# Mutating a nanobody against a bacterial response regulator

The target is a bacterial two-component system response regulator.

Target sequence: MDIKRSLLIIDDEPSITKILEHFLKKDFNVIIKSDGSEGMLWLEEGNHADLIIADLHMPNLSGKEFLKVTKASNLYSEIPIIILSGSDESSERIQCLNLGADDFMVKPFNPMEVHAKINAILRRAKRYS

Starting nanobody, numbered sequentially along the chain: QVQLVESGGGLVQAGGSLRLSCAASGFTVSDYGMAWFRRAPGKEREFVAAILKIEGLTFYTDSVKGRFTISRDHAKNTVSLQMNSLRPEDTAVYYCATNKKTSTWDYWGQGTRVTVSA

Folding the sequences together gives this model.
């Protein structure tokens, strides 16, 4: 039995999350949170994510803070994280990658490209484990 | 029944300090994520800080990092917010919150008022 991989998507924009959920739910178990703090609560309840997609600029908990704290965790640091951003600022991209993000994508995005990036990241994680 | 009671609010001059406390009953604070939120007059409630049950990881909104510290005390069953270098824009009603078996902040106290004068 194929085990569907789980994706945690954190973004407060419903148009973004609906598009991602619609496209990705065919191949993945998709969990949507609108707030990074609630994303962390979801993980703390013992739920599993194979990859996280997080908006950079979220209300309450920023994507940079989410990334920093997640990567400092002994439990969650191995979960790959893709950052979504509304801006293609080189300094923000570099900061996110240095904080441990596995990829950085700019909105608007092609859902097929997101799917391909998820698969590429999961293939690399499988090779190293 | 889950109850959260905040205390420690008051009037303080800019640059001063306050320590807020949240007393929990009906559950153990170390078994759940705990957070502080605040609401300034005429504004929506905003996240301030959280402490997670696993590893005790802490999160802060950008405007309070370096000035506020969230902590919990298992023996007293409380969560606290130490607020240093207070600014007038920190003026708000501060609320303690927890998640009881959900991934949302669904239990709230009544709040404690903090006023920071210039």
């Amino acid at each position: 039995m194929d085990i569907k991989r789980s994706l945690l998507i954190i973004d407060d924009e419903p148009s973004i999350t609906k598009i991602l959920e619609h496209f990705l739910k065919k191949d993945f178990n998709v969990i949507i949170k609108s707030d990074g703090s609630e994303g962390m609560l979801w993980l703390e309840e013992g739920n599993h994510a194979d990859l996280i997609i997080a908006d950079l600029h979220m209300p309450n908990l920023s994507g940079k803070e989410f990334l920093k704290v997640t990567k400092a965790s002994n439990l969650y640091s191995e979960i790959p994280i893709i950052i979504l951003s509304g801006s293609d600022e080189s300094s923000e991209r570099i900061q996110c990658l240095n904080l441990g993000a596995d990829d950085f994508m700019v909105k608007p995005f092609n859902p097929m490209e997101v799917h391909a990036k998820i698969n590429a990241i999961l293939r690399r994680a499988k090779r190293y484990s | 029944q889950v109850q959260l009671v905040e205390s420690g609010g008051g009037l303080v001059q800019a640059g001063g300090s306050l320590r807020l406390s949240c007393a929990a009953s009906g559950f153990t604070v170390s078994d759940y994520g705990m957070a502080w939120f605040r609401r300034a007059p005429g504004k929506e409630r905003e996240f301030v800080a959280a402490i997670l049950k696993i590893e005790g990881l802490t999160f802060y909104t950008d405007s309070v990092k370096g000035r506020f510290t969230i902590s919990r005390d298992h023996a007293k069953n409380t969560v606290s917010l130490q607020m240093n270098s207070l600014r007038p824009e920190d003026t708000a009603v501060y609320y303690c919150a927890t998640n009881k078996k959900t991934s949302t902040w669904d239990y709230w106290g009544q709040g404690t008022r903090v006023t920071v004068s210039a």

All structures and binding effects described here come from computational prediction, and none has been measured in a laboratory.

## Trial 1: T102R

Binder T102, in CDR3, only grazes target E45. If the binder undergoes T102R, its complex is predicted to form about as readily as before.

The arginine rests against target E45, and binder Y60 and K65 gain contacts with target E65. However, binder S103 loses its hydrogen bond to target K33, and binder T104 leaves target E38. The gains and losses may simply cancel, and the starting design stays.

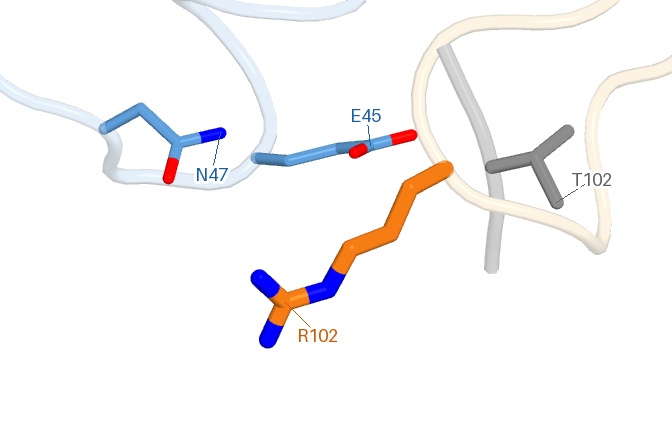
T102R near target E45 and N47, with the old side chain in gray, the new one in orange and target residues in blue. Throughout, dashed lines are the polar contacts of just the one model drawn; the description keeps to bonds found in a majority of the models.

## Trial 2: F59N

Binder F59, in CDR2, lies against target M40, L61 and V69. In the prediction, F59N appears to impair binding severely.

The variant has no reliable placement on the target. Those target residues form a hydrophobic patch, which a small polar amide probably cannot cover as the phenyl ring does.

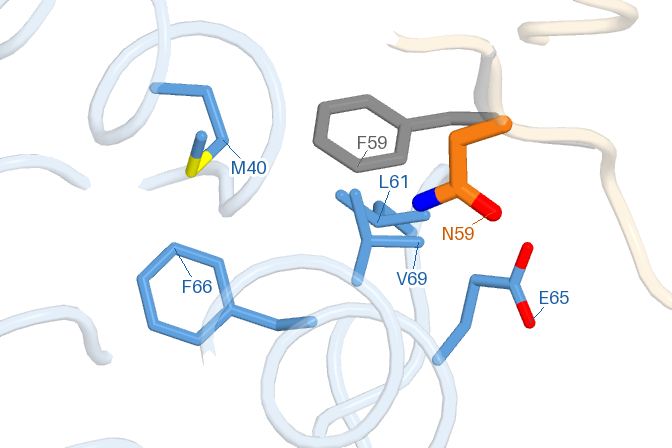
F59N overlaid on the earlier design's pose, with target M40, L61, E65, F66 and V69.

## Trial 3: T102S

This mutation removes a methyl group from binder T102, which skims target E45. T102S yields a binder predicted to be about equivalent to the best design so far.

Serine makes the same faint contact, suggesting that the methyl contributes little. Threonine is retained.

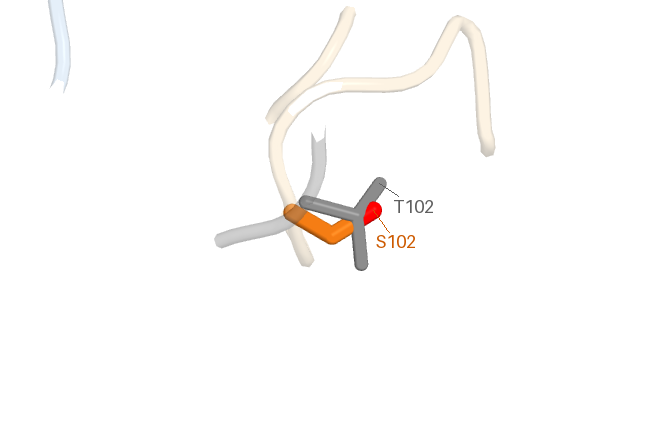
T102S, with no target residue near enough to draw.

## Trial 4: L52H

Binder L52, in CDR2, sits against target M40 and E44. Introduce L52H and what you get is a steep decline in predicted binding.

No dependable bound structure emerges. A plausible reason is that burying the polar imidazole beside methionine costs it contact with water without providing a suitable hydrogen-bond partner.

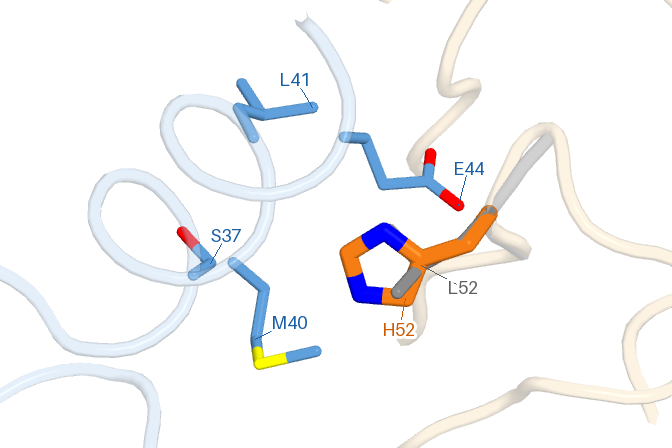
L52H overlaid on the earlier design's pose, with target S37, M40, L41 and E44.

## Trial 5: L52Q

Here a flexible amide replaces the same leucine beside target M40 and E44. If the binder undergoes L52Q, its complex is expected to form far less readily.

The placement is again too uncertain to read contacts from. Together with histidine, this suggests that the position needs a substantial nonpolar surface.

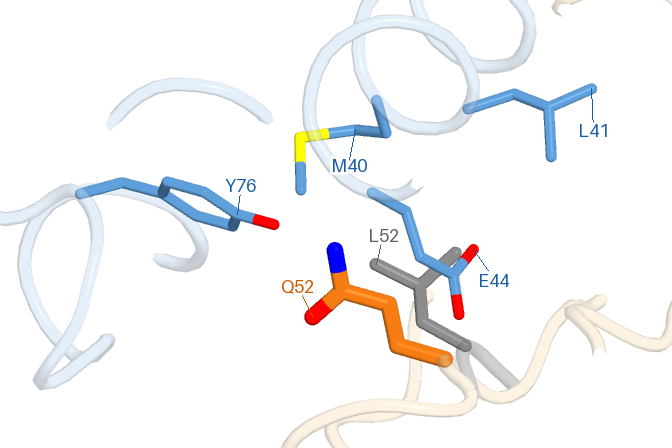
L52Q with target M40, L41, E44 and Y76.

## Trial 6: S103F

Binder S103, in CDR3, hydrogen-bonds to target K33 and nestles against target L41 and W42. S103F appears to greatly impair modelled binding.

The prediction does not settle on a convincing complex. Phenylalanine removes the hydroxyl and is probably too bulky for the space, even with hydrophobic neighbours.

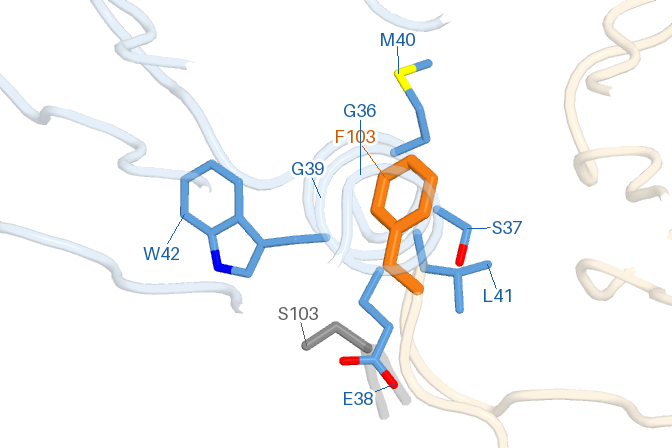
S103F overlaid on the earlier design's pose, with the target stretch from G36 to W42.

## Trial 7: D106S

Binder D106, in CDR3, has no persistent contact with the target. D106S, applied to this binder, yields a tighter predicted binder.

The serine has no lasting contact either, but binder K53 in CDR2 gains a salt bridge with target E45. The effect seems indirect: removing a negative charge may ease the approach to this glutamate-rich surface or let the loops settle differently. D106S is carried forward in the best design so far.

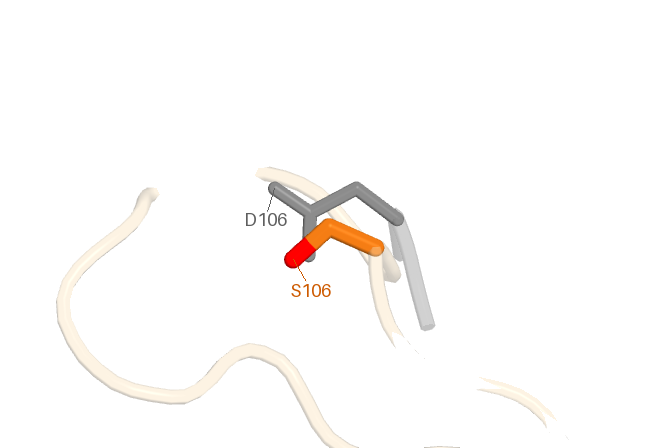
D106S, with no target residue close enough to show.

## Trial 8: E55S

Binder E55, in CDR2, lies against target S73 and N74 and hydrogen-bonds to both, including the backbone of N74. Introduce E55S and what you get is a large drop in computed binding.

Serine keeps no steady hold on the target, probably because it is too short to reach that loop. Binder F47 and T61 gain contacts elsewhere, while binder D62 comes near the like-charged target E65, which may add to the penalty.

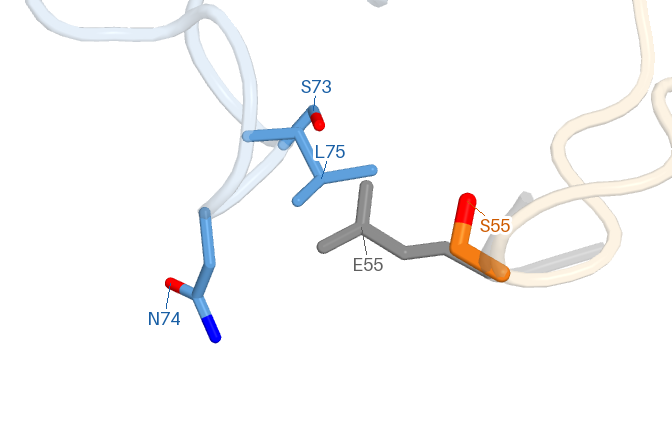
E55S with target S73, N74 and L75.

## Trial 9: T102R

Arginine now goes into the design carrying D106S, where binder T102 brushes target L41 and E45. If this binder undergoes T102R, its complex is predicted to form less readily.

The arginine only skims target K33 and E45. Binder S103 shifts its hydrogen bonding from target K33 to E45, and binder K53 loses its salt bridge to that glutamate. The starting design has no such bridge to lose, which may explain why the same mutation is neutral there.

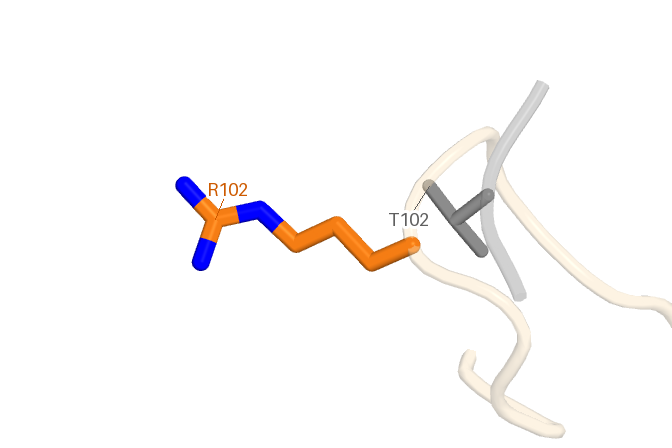
T102R, with no target residue within drawing range.

## Trial 10: T102Y

An aromatic ring replaces binder T102 at its light contact with target L41 and E45. T102Y appears to impair predicted binding.

Tyrosine hardly engages target K33 and E45, and the rearrangement matches trial 9: binder S103 switches partners and binder K53 loses its salt bridge. In this background, a large residue at 102 seems to disturb the polar network while adding little itself.

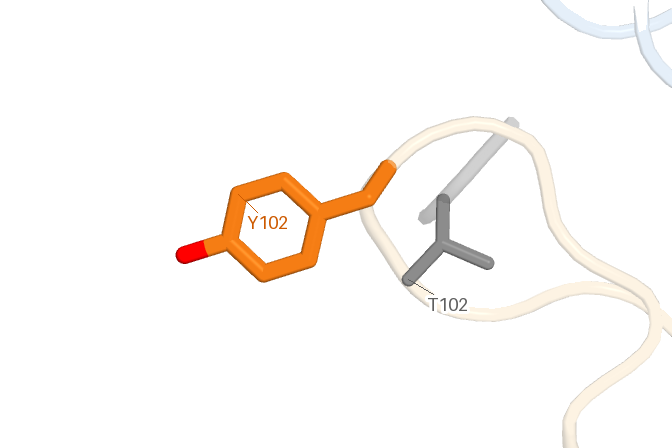
T102Y, with the old binder overlaid on the new pose and no target residue near enough to draw.

## Trial 11: E55L

This mutation puts a nonpolar side chain where binder E55 hydrogen-bonds to target S73 and N74. E55L yields what is predicted to be a much looser binder.

No trustworthy binding arrangement is found. Leucine has similar bulk but cannot accept side-chain hydrogen bonds, so filling the space is probably not enough for this loop.

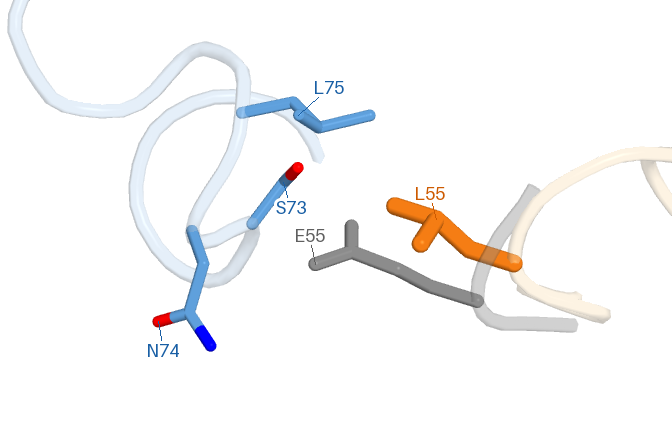
E55L with target S73, N74 and L75.

## Trial 12: N99W

Binder N99, in CDR3, leans on target L41 and hydrogen-bonds to target E45. Introduce N99W and what you get is a sharp decline in modelled binding.

The variant cannot be placed with confidence. The large indole likely crowds the target helix at a spot where a compact amide fits.

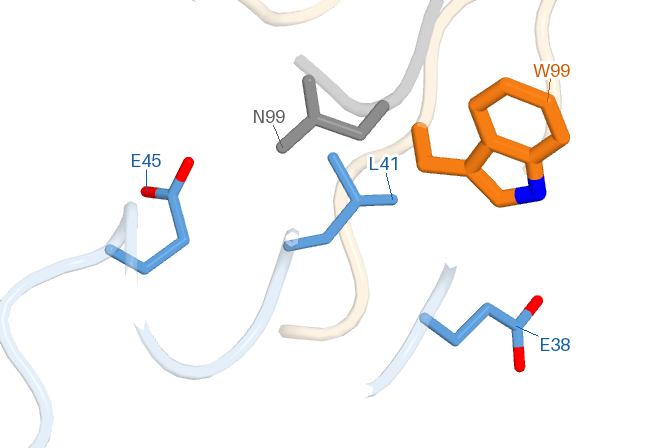
N99W overlaid on the earlier design's pose, with target E38, L41 and E45.

## Trial 13: N99D

Aspartate keeps the shape of binder N99 but changes its charge, next to target L41 and E45. If the binder undergoes N99D, its complex is expected to form much less readily.

Contact with target L41 survives, but the hydrogen bond to target E45 gives way to neighbouring negative charges, and binder K53 loses its salt bridge. Repulsion is the likely cause. With trial 12, this points to a need for a compact hydrogen-bond donor.

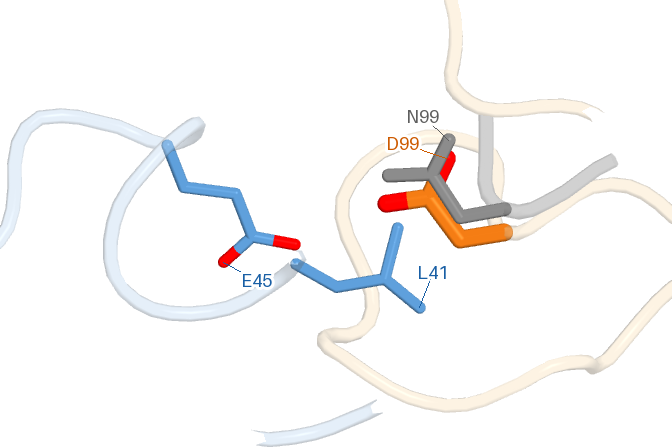
N99D with target L41 and E45.

## Trial 14: L57N

Binder L57, in CDR2, rests on target V69 and S73. In the prediction, L57N appears to impair binding heavily.

Asparagine still meets target V69 but no longer S73, and binder S103 comes away from target L41. New contacts from binder F47, K53 and T61 do not compensate. A polar amide is probably a poor cover for valine, much as at binder position 59.

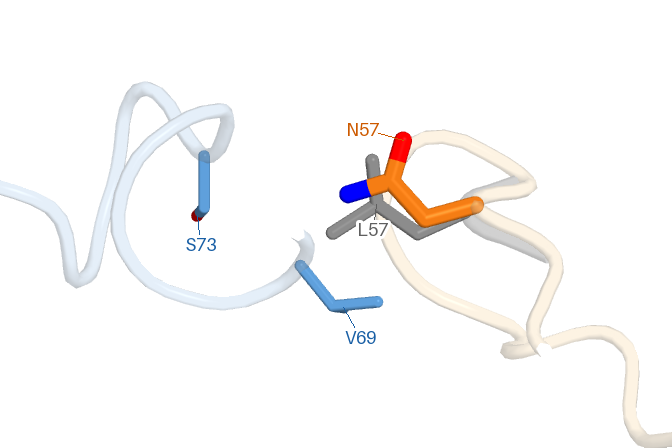
L57N with target V69 and S73.

## Trial 15: E55D

This mutation keeps the charge of binder E55, the partner of target S73 and N74, but shortens it by one methylene. E55D yields a looser predicted binder, though the loss is smaller than with serine or leucine.

Aspartate just reaches those residues and loses the hydrogen bonds, while binder S103 loses contact with target L41. The position seems to need both the carboxylate and glutamate's length.

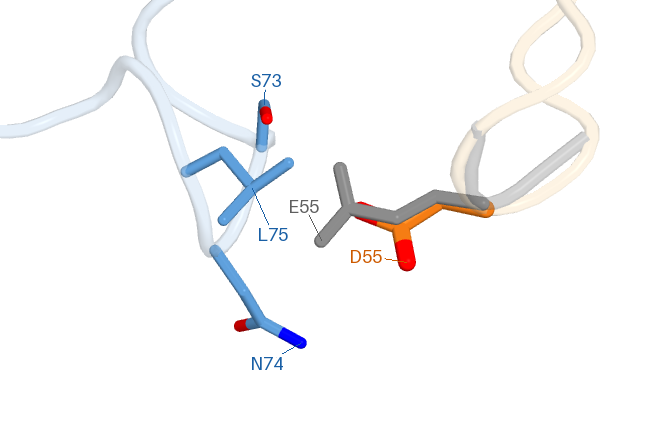
E55D with target S73, N74 and L75.

## Trial 16: L52Y

A phenol ring replaces binder L52 against target M40 and E44. Introduce L52Y and what you get is an improvement in predicted binding.

Tyrosine keeps those contacts, extends to target S37 and L41, and hydrogen-bonds to the S37 backbone. Nearby, binder L57 reaches target M40 and binder F59 reaches target F66, although binder E55 loses a hydrogen bond to target N74. Unlike histidine or glutamine, tyrosine probably supplies a broad nonpolar face while bringing its polar tip to a partner. L52Y joins D106S in the best design so far.

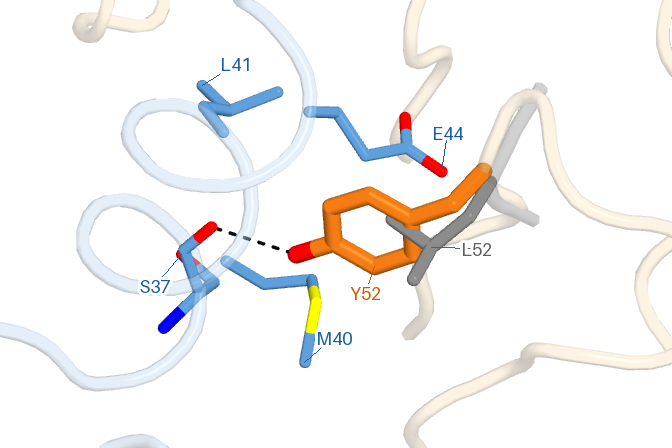
L52Y with target S37, M40, L41 and E44.

## Trial 17: G33N

Binder G33, in CDR1, has no side chain and scarcely meets target L41. If the binder undergoes G33N, its complex is predicted to form more readily.

Asparagine fits against target L41 and E44 and hydrogen-bonds to target E45. Binder E55 also reaches target L75, while binder Y52, K53 and L57 each give up some packing. The amide likely fills unused space and offers the acidic helix another donor. G33N is carried forward with L52Y and D106S.

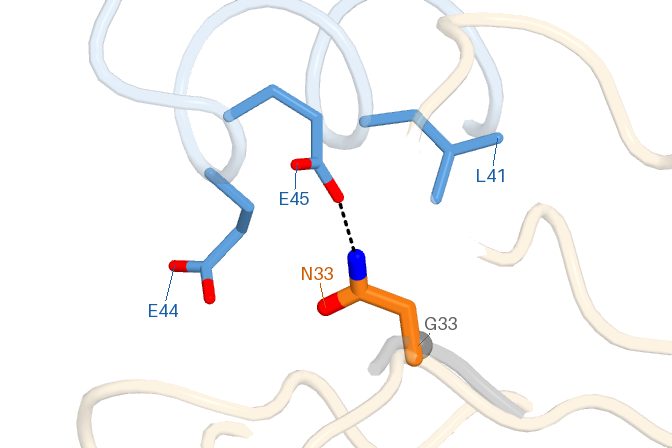
G33N with target L41, E44 and E45.

## Trial 18: Y52R

Binder Y52 lies across target M40, L41 and E44 and hydrogen-bonds to the backbone of target S37. Y52R appears to impair computed binding drastically.

No credible complex is obtained, and tyrosine stays. Arginine could in principle pair with target E44, but burying its charge beside methionine and leucine probably costs more than that would return.

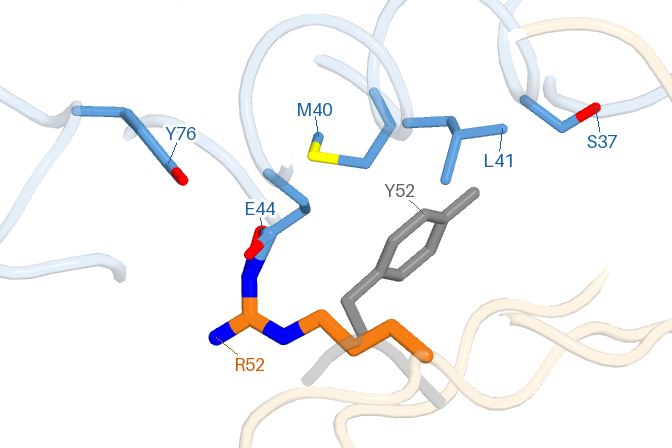
Y52R with target S37, M40, L41, E44 and Y76.

## The best design and what the target wants

The best design overall carries G33N, L52Y and D106S. It is predicted to bind far better than the start, with a confidently modelled interface.

Final sequence: QVQLVESGGGLVQAGGSLRLSCAASGFTVSDYNMAWFRRAPGKEREFVAAIYKIEGLTFYTDSVKGRFTISRDHAKNTVSLQMNSLRPEDTAVYYCATNKKTSTWSYWGQGTRVTVSA

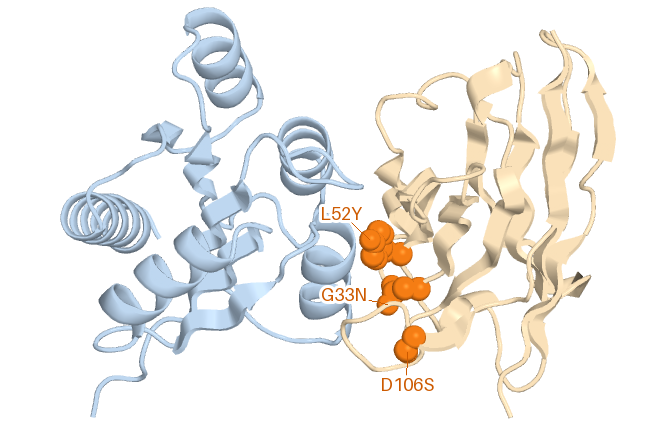
The whole final complex, with the target in pale blue, the binder in pale orange and the side chains changed by G33N, L52Y and D106S as orange spheres.

The predictions favor hydrophobic cover for the target patch around M40, L41, L61, F66 and V69, supplied by binder Y52, L57 and F59. Tyrosine is the best residue tried at 52, where it also hydrogen-bonds to the target backbone. Binder F47 and W105 add packing around target S37, though neither is tested here.

Around that patch, they favor polar groups with suitable reach. Binder N33 and N99 donate hydrogen bonds to target E45, and binder K53 forms a salt bridge with it. Binder position 55 does best with a full-length glutamate for target S73 and N74, and position 103 with a small hydroxyl for target K33. Serine is preferred to aspartate at binder position 106, even without direct contact.

On the binder, the predictions argue against asparagine at 57 or 59, against histidine, glutamine or arginine at 52, and against a shorter or nonpolar residue at 55. They also disfavor negative charge at 99, large aromatics at 99 or 103 and, once the K53 salt bridge is present, bulky residues at 102.